Interviewer: The target is the glutaredoxin domain of human thioredoxin reductase 3: RRHLVGLIERSRVVIFSKSYCPHSTRVKELFSSLGVECNVLELDQVDDGARVQEVLSEITNQKTVPNIFVNKVHVGGCDQTFQAYQSGLLQKLLQEDLAYD

The starting nanobody is: EVQLVESGGRLVRTGGSLRLSCAASGYTRSGAASGWFRQAPGKEREVVAAILRRVDYTWYADSVKGRFTISRDNAKNTVYLQMNSLKPEDTAVYYCARARLGFLFNPKEDSYDYWGQGTQVTVSS

Computed backbone of the complex, before any changes:
Amino acid sequence: RRHLVGLIERSRVVIFSKSYCPHSTRVKELFSSLGVECNVLELDQVDDGARVQEVLSEITNQKTVPNIFVNKVHVGGCDQTFQAYQSGLLQKLLQEDLAYD
Amino acid sequence: EVQLVESGGRLVRTGGSLRLSCAASGYTRSGAASGWFRQAPGKEREVVAAILRRVDYTWYADSVKGRFTISRDNAKNTVYLQMNSLKPEDTAVYYCARARLGFLFNPKEDSYDYWGQGTQVTVSS
Repeated sequence: RRHLVGLIERSRVVIFSKSYCPHSTRVKELFSSLGVECNVLELDQVDDGARVQEVLSEITNQKTVPNIFVNKVHVGGCDQTFQAYQSGLLQKLLQEDLAYD
Repeated sequence: EVQLVESGGRLVRTGGSLRLSCAASGYTRSGAASGWFRQAPGKEREVVAAILRRVDYTWYADSVKGRFTISRDNAKNTVYLQMNSLKPEDTAVYYCARARLGFLFNPKEDSYDYWGQGTQVTVSS
């Protein structure tokens, strides 16, 4: 859990994905079209991917992939990410400058 | 370590207004969200409002929309809850909280990392 939260805090965009998931591909294509680099973790290709997905469910109450964070903010899955894009909120989250301490 | 102290809770009459404050102290490297929660006697604690620290985004429970306003003053490291048109149903202990991660939908209580001790709000008929 602590390592997962740290990864999320340090990354502009994190997509927790599975390599075969069409919804995950659609979200990756959205960020690519915006010129945004993403930190993508393919849960089907890592040794403890199932454990990572379980921890994500505990943190976010979302059991599915894709599971998307932008600048420390849980956006949700594919539908929620597109909704945020259509409303302009995703773009605001992407423009957030880094650290308030 | 972050310490949160709520203030401003008191007895008010139905229809009245009240402003709660939550001052934070201690080192904080980052945080994405602040929130207000409340717990009435015999009920589970519920989220009232949340605000992202760096993006102009607020969230309100349906029961308080139009009556409550969450705001922040980052220079004072303080979060506010302005409560208007108070009803007896708003009687509760109000808690402020902060989270390392923010959420756009359905702010999740378990995701908040730091909590204040609470301040009592009582609304009389």

Designer: Every structure and binding outcome here is computed, and none has been measured.

Interviewer: Numbering each chain sequentially, what does Y57W in the binder's CDR2 do? The tyrosine rests against target L89.

Designer: Predicted binding is essentially unchanged, so the starting design remains the incumbent, the best so far. Tryptophan meets the same leucine, and its larger ring seems to add nothing useful.

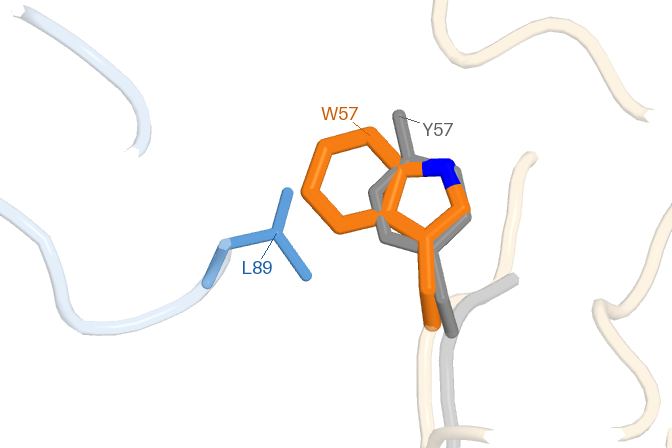
Y57W beside target L89, with the old side chain gray, the new one orange and the target blue. Dashes in these pictures mark polar contacts in a single prediction; the discussion ignores those that don't recur across predictions.

Interviewer: What about L101V/L104Y in CDR3? Binder L101 touches target V5, I8 and K72. Binder L104 lies against target V73, V75, L89 and L93 and shares a backbone hydrogen bond with H74.

Designer: That is a large predicted loss. The mutant cannot be placed reliably on the target, so there are no new contacts to read. Valine may be too short for its hydrophobic patch, or tyrosine too bulky and polar for the other.

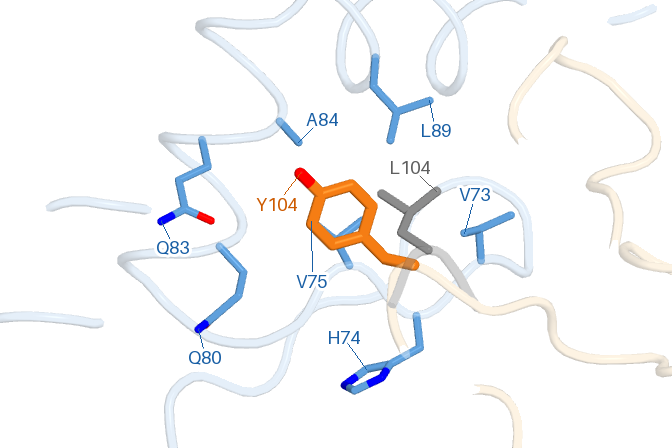
L104Y among target V73, H74, V75 and L89.

Interviewer: And R54Y/R100Q? Binder R54 touches target Y100 and forms a salt bridge with E96, while binder R100 touches target V5 and bridges to E9.

Designer: It ranks slightly worse. The tyrosine moves to target L98 and D101, and the glutamine only skims V5, E9 and K72. Giving up charge pairing with the glutamates plausibly costs something, though I can't divide that cost between the replacements.

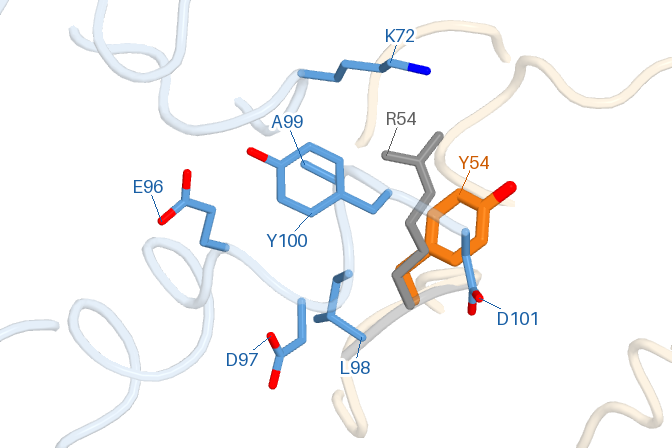
R54Y with target K72 and the stretch from E96 to D101.

Interviewer: Binder F105, in CDR3, leans on target Q80. How does F105E fare?

Designer: Computed binding goes up slightly, and this mutant becomes the incumbent. The glutamate hardly reaches Q80, binder R54 leaves target Y100, and binder L104 loses its backbone bond to target H74. Those contacts don't explain a gain, although a charged group may be comfortable at a polar edge.

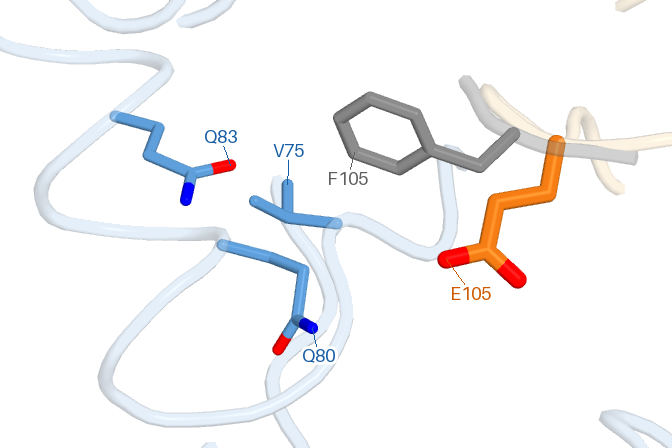
F105E near target V75, Q80 and Q83.

Interviewer: On that background, what of K108R/S111N in CDR3? The lysine hydrogen-bonds to the backbone of target E58, and the serine now just grazes I59.

Designer: Predicted binding is improved, so both replacements join F105E in the incumbent. Arginine makes the same bond to E58, and asparagine is still only marginally in touch with I59. Arginine's broader hydrogen-bonding group might suit a backbone carbonyl, but the contacts show no clear cause, and neither replacement can take the credit alone.

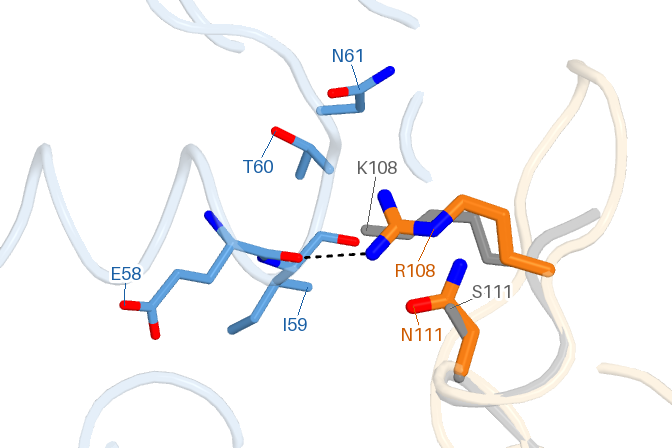
K108R/S111N alongside target E58, I59, T60 and N61.

Interviewer: Back to the binder tyrosine against target L89: what happens with Y57R?

Designer: It ranks about the same, and the incumbent stays. Arginine largely lets go of L89, but binder V55 takes up that leucine and binder R54 gains a salt bridge to target D97. The neighbours may be compensating, and an aromatic ring at position 57 looks optional.

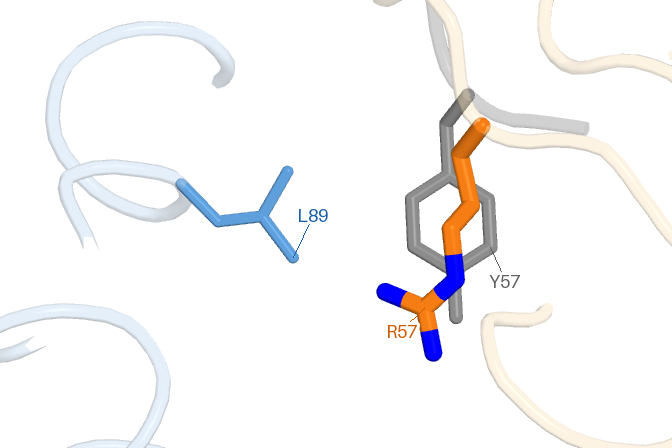
Y57R next to target L89.

Interviewer: Binder E105 has no lasting target contact in the incumbent. What does reverting it, E105F, do?

Designer: Computed binding holds level, so the glutamate is retained. Phenylalanine returns to target Q80, and the backbone bond between binder L104 and target H74 reappears. The earlier advantage of glutamate therefore looks marginal or dependent on its surroundings.

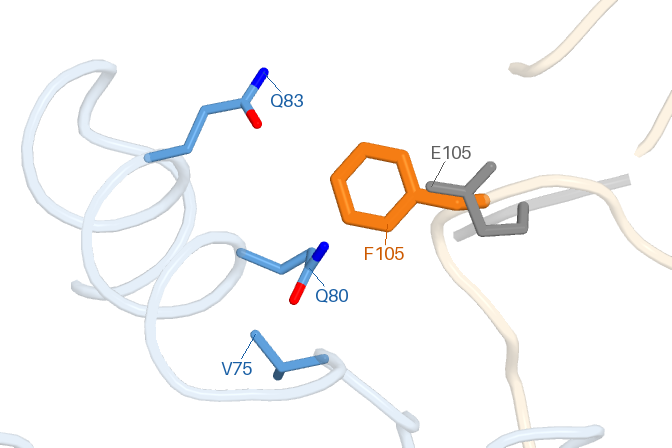
E105F with target V75, Q80 and Q83.

Interviewer: How about D56P/Y112F, in CDR2 and CDR3? Neither original residue engages the target consistently.

Designer: There is a slight predicted loss. The new residues stay off the target too. Elsewhere, binder A32 leaves target K72, while binder Y27 reaches target D101. Any effect is probably indirect, through loop shape.

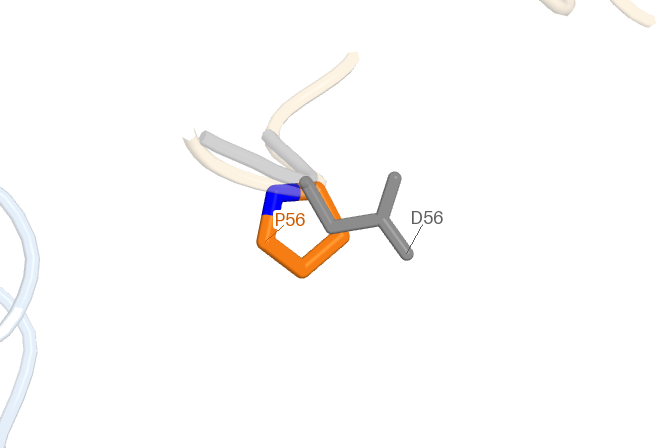
D56P, with no target residue near enough to draw.

Interviewer: Suppose that proline comes as A32P/D56P. Binder A32, in CDR1, sits against target K72, while binder D56 has no regular partner.

Designer: Predicted binding is reduced. Binder P32 touches target K72 and V73, and P56 reaches target K92, but binder Y57 comes away from target L89. Proline restricts the backbone and removes its amide hydrogen, so the loops may be paying for these new contacts with a less suitable shape.

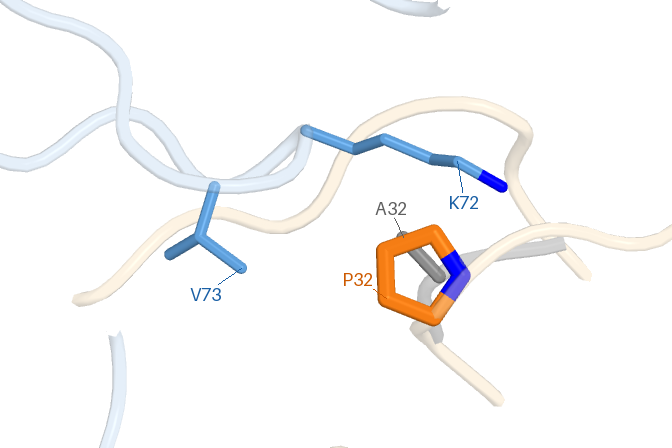
A32P beside target K72 and V73.

Interviewer: And G31L/D56P? Binder G31, in CDR1, only brushes target K72, and the aspartate again starts without a steady contact.

Designer: This mutant ranks better and becomes the incumbent, adding both replacements to F105E/K108R/S111N. The leucine still only brushes K72, and the proline stays clear of the target. Binder L104 regains its backbone bond to target H74, while binder A32 leaves target K72. Removing a glycine and adding a proline may steady the loops. Comparison with the other D56P mutants hints that G31L matters, but neither replacement appears alone.

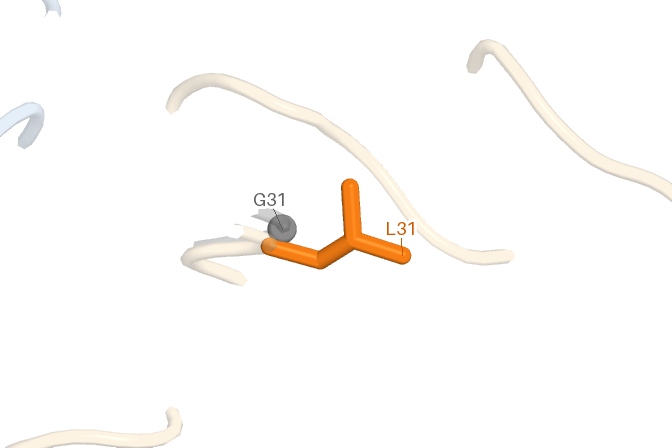
G31L, with no target residue within drawing distance.

Interviewer: What does R100M do by itself? That binder arginine lies along target V5 and E9, pairing with the glutamate's charge.

Designer: Computed binding goes down. Methionine still touches E9 but cannot form a salt bridge, and both it and binder L101 are out of contact with target V5. A long neutral chain seems an incomplete substitute for arginine against this helix.

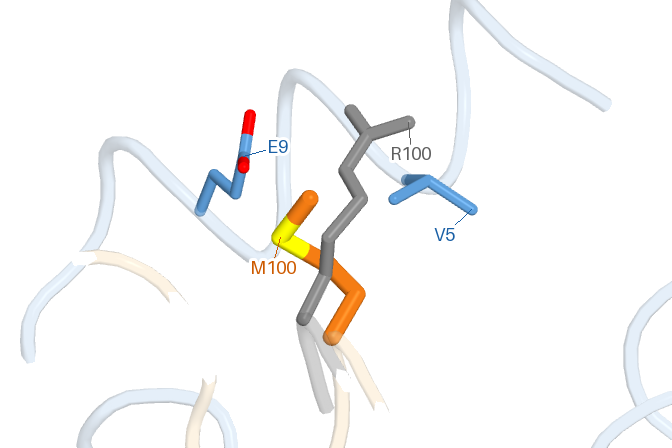
R100M facing target V5 and E9.

Interviewer: Binder R29, in CDR1, makes only glancing contact with target K72, A99 and D101. What comes of R29P?

Designer: A predicted loss. Proline finds no stable partner, and other contacts shift: binder R54 loses target N71 and Q95, and binder R100 lies less closely against target E9. My inference is that constraining this backbone disturbs the neighbouring loops, even though the old side chain touches little.

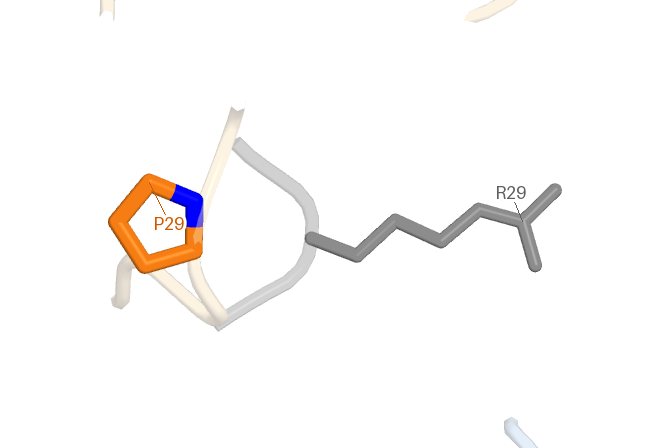
R29P, with the old binder overlaid on the new pose and no target residue close enough to show.

Interviewer: What about S30G/R100V? The backbone of binder S30 hydrogen-bonds to target K72, and the arginine has its contact with target V5 and salt bridge to E9.

Designer: Predicted binding is about unchanged, leaving the incumbent in place. Glycine keeps the backbone bond, which needs no side chain. Valine touches E9 without charge pairing, while binder R54 gains a salt bridge to target D101. That might offset the missing one, so the E9 bridge appears dispensable in some settings.

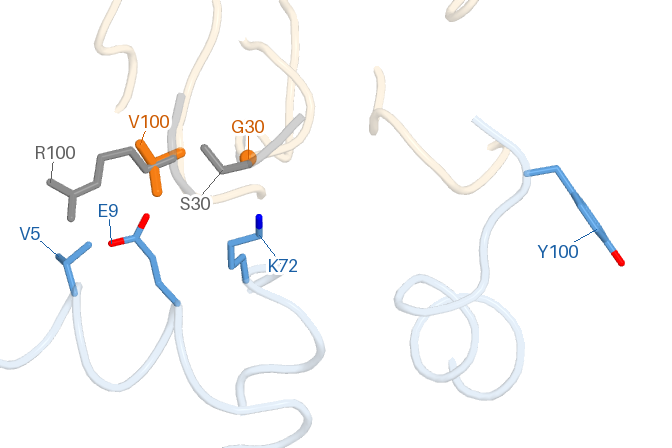
S30G/R100V with target V5, E9, K72 and Y100.

Interviewer: And A33V/V55I? Binder A33 has no persistent target contact, whereas V55, in CDR2, nestles against target L89, K92 and L93.

Designer: The mutant ranks worse. The new valine stays off the target, and the isoleucine keeps K92 and L93 but trades L89 for L98. In CDR3, L104 and N111 lose their hydrogen bonds to the backbone of target H74 and I59. Extra bulk at either replaced position could be nudging the binder out of its fit.

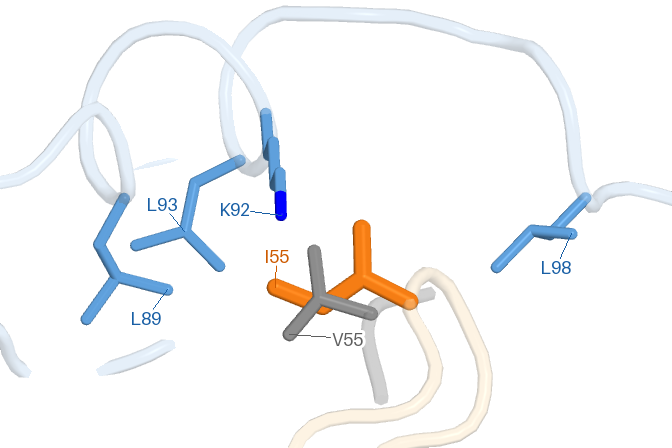
V55I among target L89, K92, L93 and L98.

Interviewer: How does S30E/L101Y do? The serine bonds through its backbone to target K72, and the leucine sits among target V5, I8 and K72.

Designer: Computed binding drops sharply. Binder E30 keeps the backbone bond but brings its negative charge close to target E9. The tyrosine touches target I8 and I59 and hydrogen-bonds to E9, giving up V5 and K72. Charge repulsion and an oversized ring in a leucine-sized space are both plausible causes.

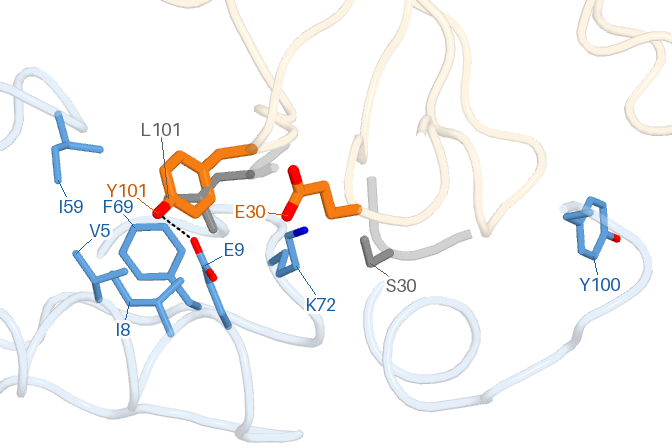
S30E/L101Y with target V5, I8, E9, I59 and K72.

Interviewer: What of R100V/N111Q? The arginine meets target V5 and bridges to E9, and in the incumbent the asparagine hydrogen-bonds to the backbone of target I59.

Designer: Predicted binding is reduced. Valine again touches E9 without a salt bridge, glutamine merely grazes I59, and binder L104 loses its bond to target H74. Since R100V is tolerated alongside S30G, the longer glutamine may be misplacing its amide, though the glycine could also be compensating in that other mutant.

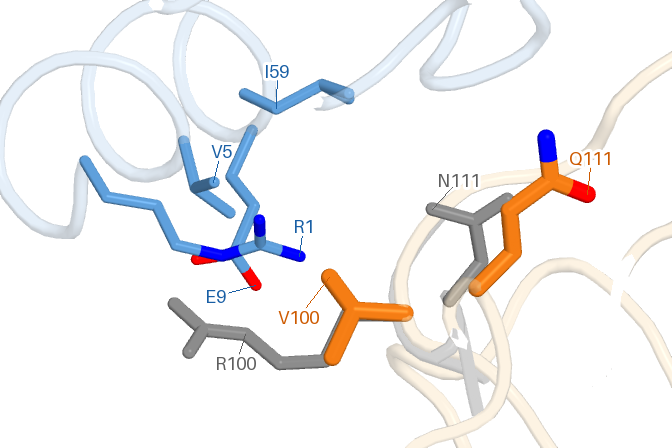
R100V/N111Q with target R1, V5, E9 and I59.

Interviewer: Binder G102, in CDR3, pairs backbone to backbone with target K72 and H74. What happens with G102L?

Designer: It ranks far worse, and no trustworthy bound arrangement emerges. The glycine lies right along the edge of a target strand, so a leucine side chain probably keeps the backbones from coming close enough to pair.

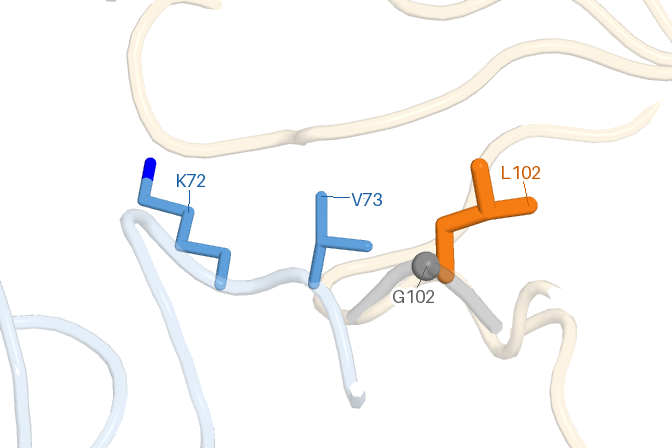
G102L by target K72 and V73.

Interviewer: And R54W/R108L? Binder R54 now touches target N71 and L98 and bonds to the backbone of Q95. Binder R108 bonds to the backbone of target E58.

Designer: Together they give a predicted loss. Tryptophan spreads over target K72, D97, L98 and A99 and hydrogen-bonds to D97, while leucine only skims target E58 through N61. Broader contact apparently fails to repay the arginines' bonds to the target backbone, though either replacement could be responsible.

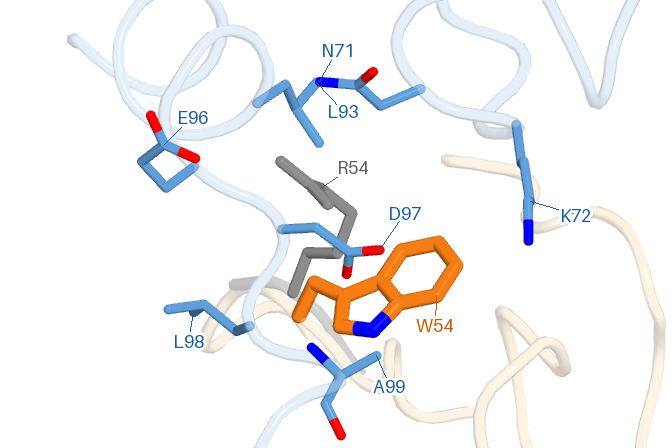
R54W amid target N71, K72, D97, L98 and A99.

Interviewer: What does G102A do to the binder glycine's backbone pairing with target K72 and H74?

Designer: Computed binding goes down, though less than with leucine. Alanine preserves that pairing and touches target V73, but binder L104 loses its backbone bond to H74. That bond comes and goes in other mutants without penalty, so the likelier reading is that even a methyl group crowds this position or strains the loop.

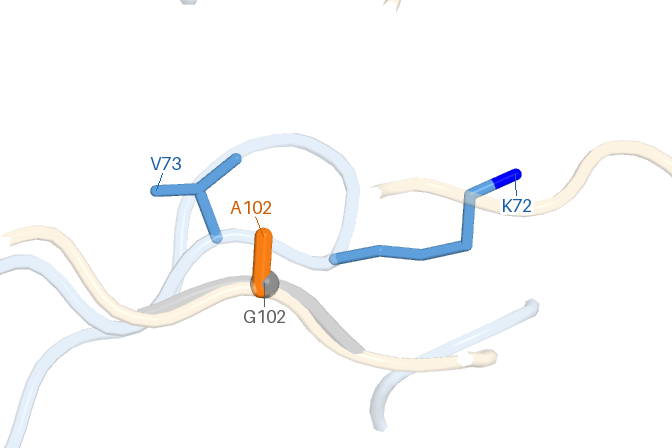
G102A against target K72 and V73.

Interviewer: Which design is best overall?

Designer: The incumbent carrying G31L/D56P/F105E/K108R/S111N. It ranks far better than the starting nanobody, and its interface is predicted with confidence. Its sequence is: EVQLVESGGRLVRTGGSLRLSCAASGYTRSLAASGWFRQAPGKEREVVAAILRRVPYTWYADSVKGRFTISRDNAKNTVYLQMNSLKPEDTAVYYCARARLGFLENPREDNYDYWGQGTQVTVSS

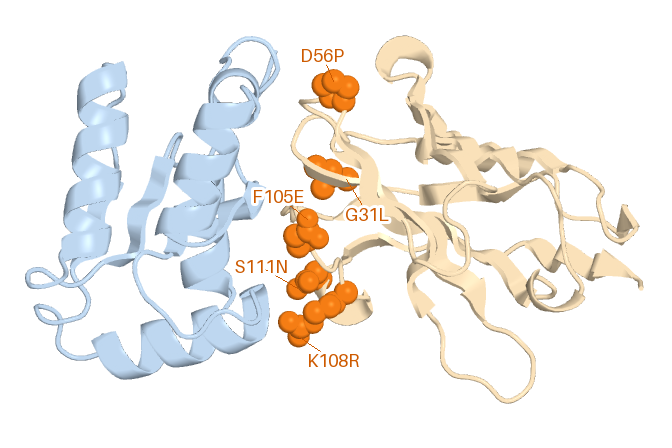
The whole final complex, with the target pale blue, the binder pale orange and side chains that differ from the start as orange spheres.

Interviewer: So what does this target want from a binder?

Designer: The predictions favor a CDR3 that runs along target K72 to V75, with glycine at binder position 102 for close backbone pairing. Hydrophobic side chains flank it: L101 against target V5 and I8, F103 against target I59, T60 and H74, and L104 against target V73, V75 and L89. The case for F103 rests on contacts alone, since no mutant changes it. In CDR2, L52 covers target V73 and a compact V55 meets the helix bearing target L89 and L93, while binder position 57 accepts tyrosine, tryptophan or arginine.

Around that core, they favor polar binder residues: R100 near target E9, though it can be spared in one combination, and R54, R108 and N111 donating hydrogen bonds to the backbone of target Q95, E58 and I59, respectively. Binder L31 and P56 are favored as a pair, perhaps for loop shape, and position 105 shows little preference between glutamate and phenylalanine.

On the binder, the predictions argue against adding a side chain at 102, putting proline at 29 or using methionine at 100. With less certainty, because these replacements come in pairs, they also discourage resizing the leucines at 101 and 104, proline at 32, extra bulk at 33 and 55, and a negative charge beside target E9.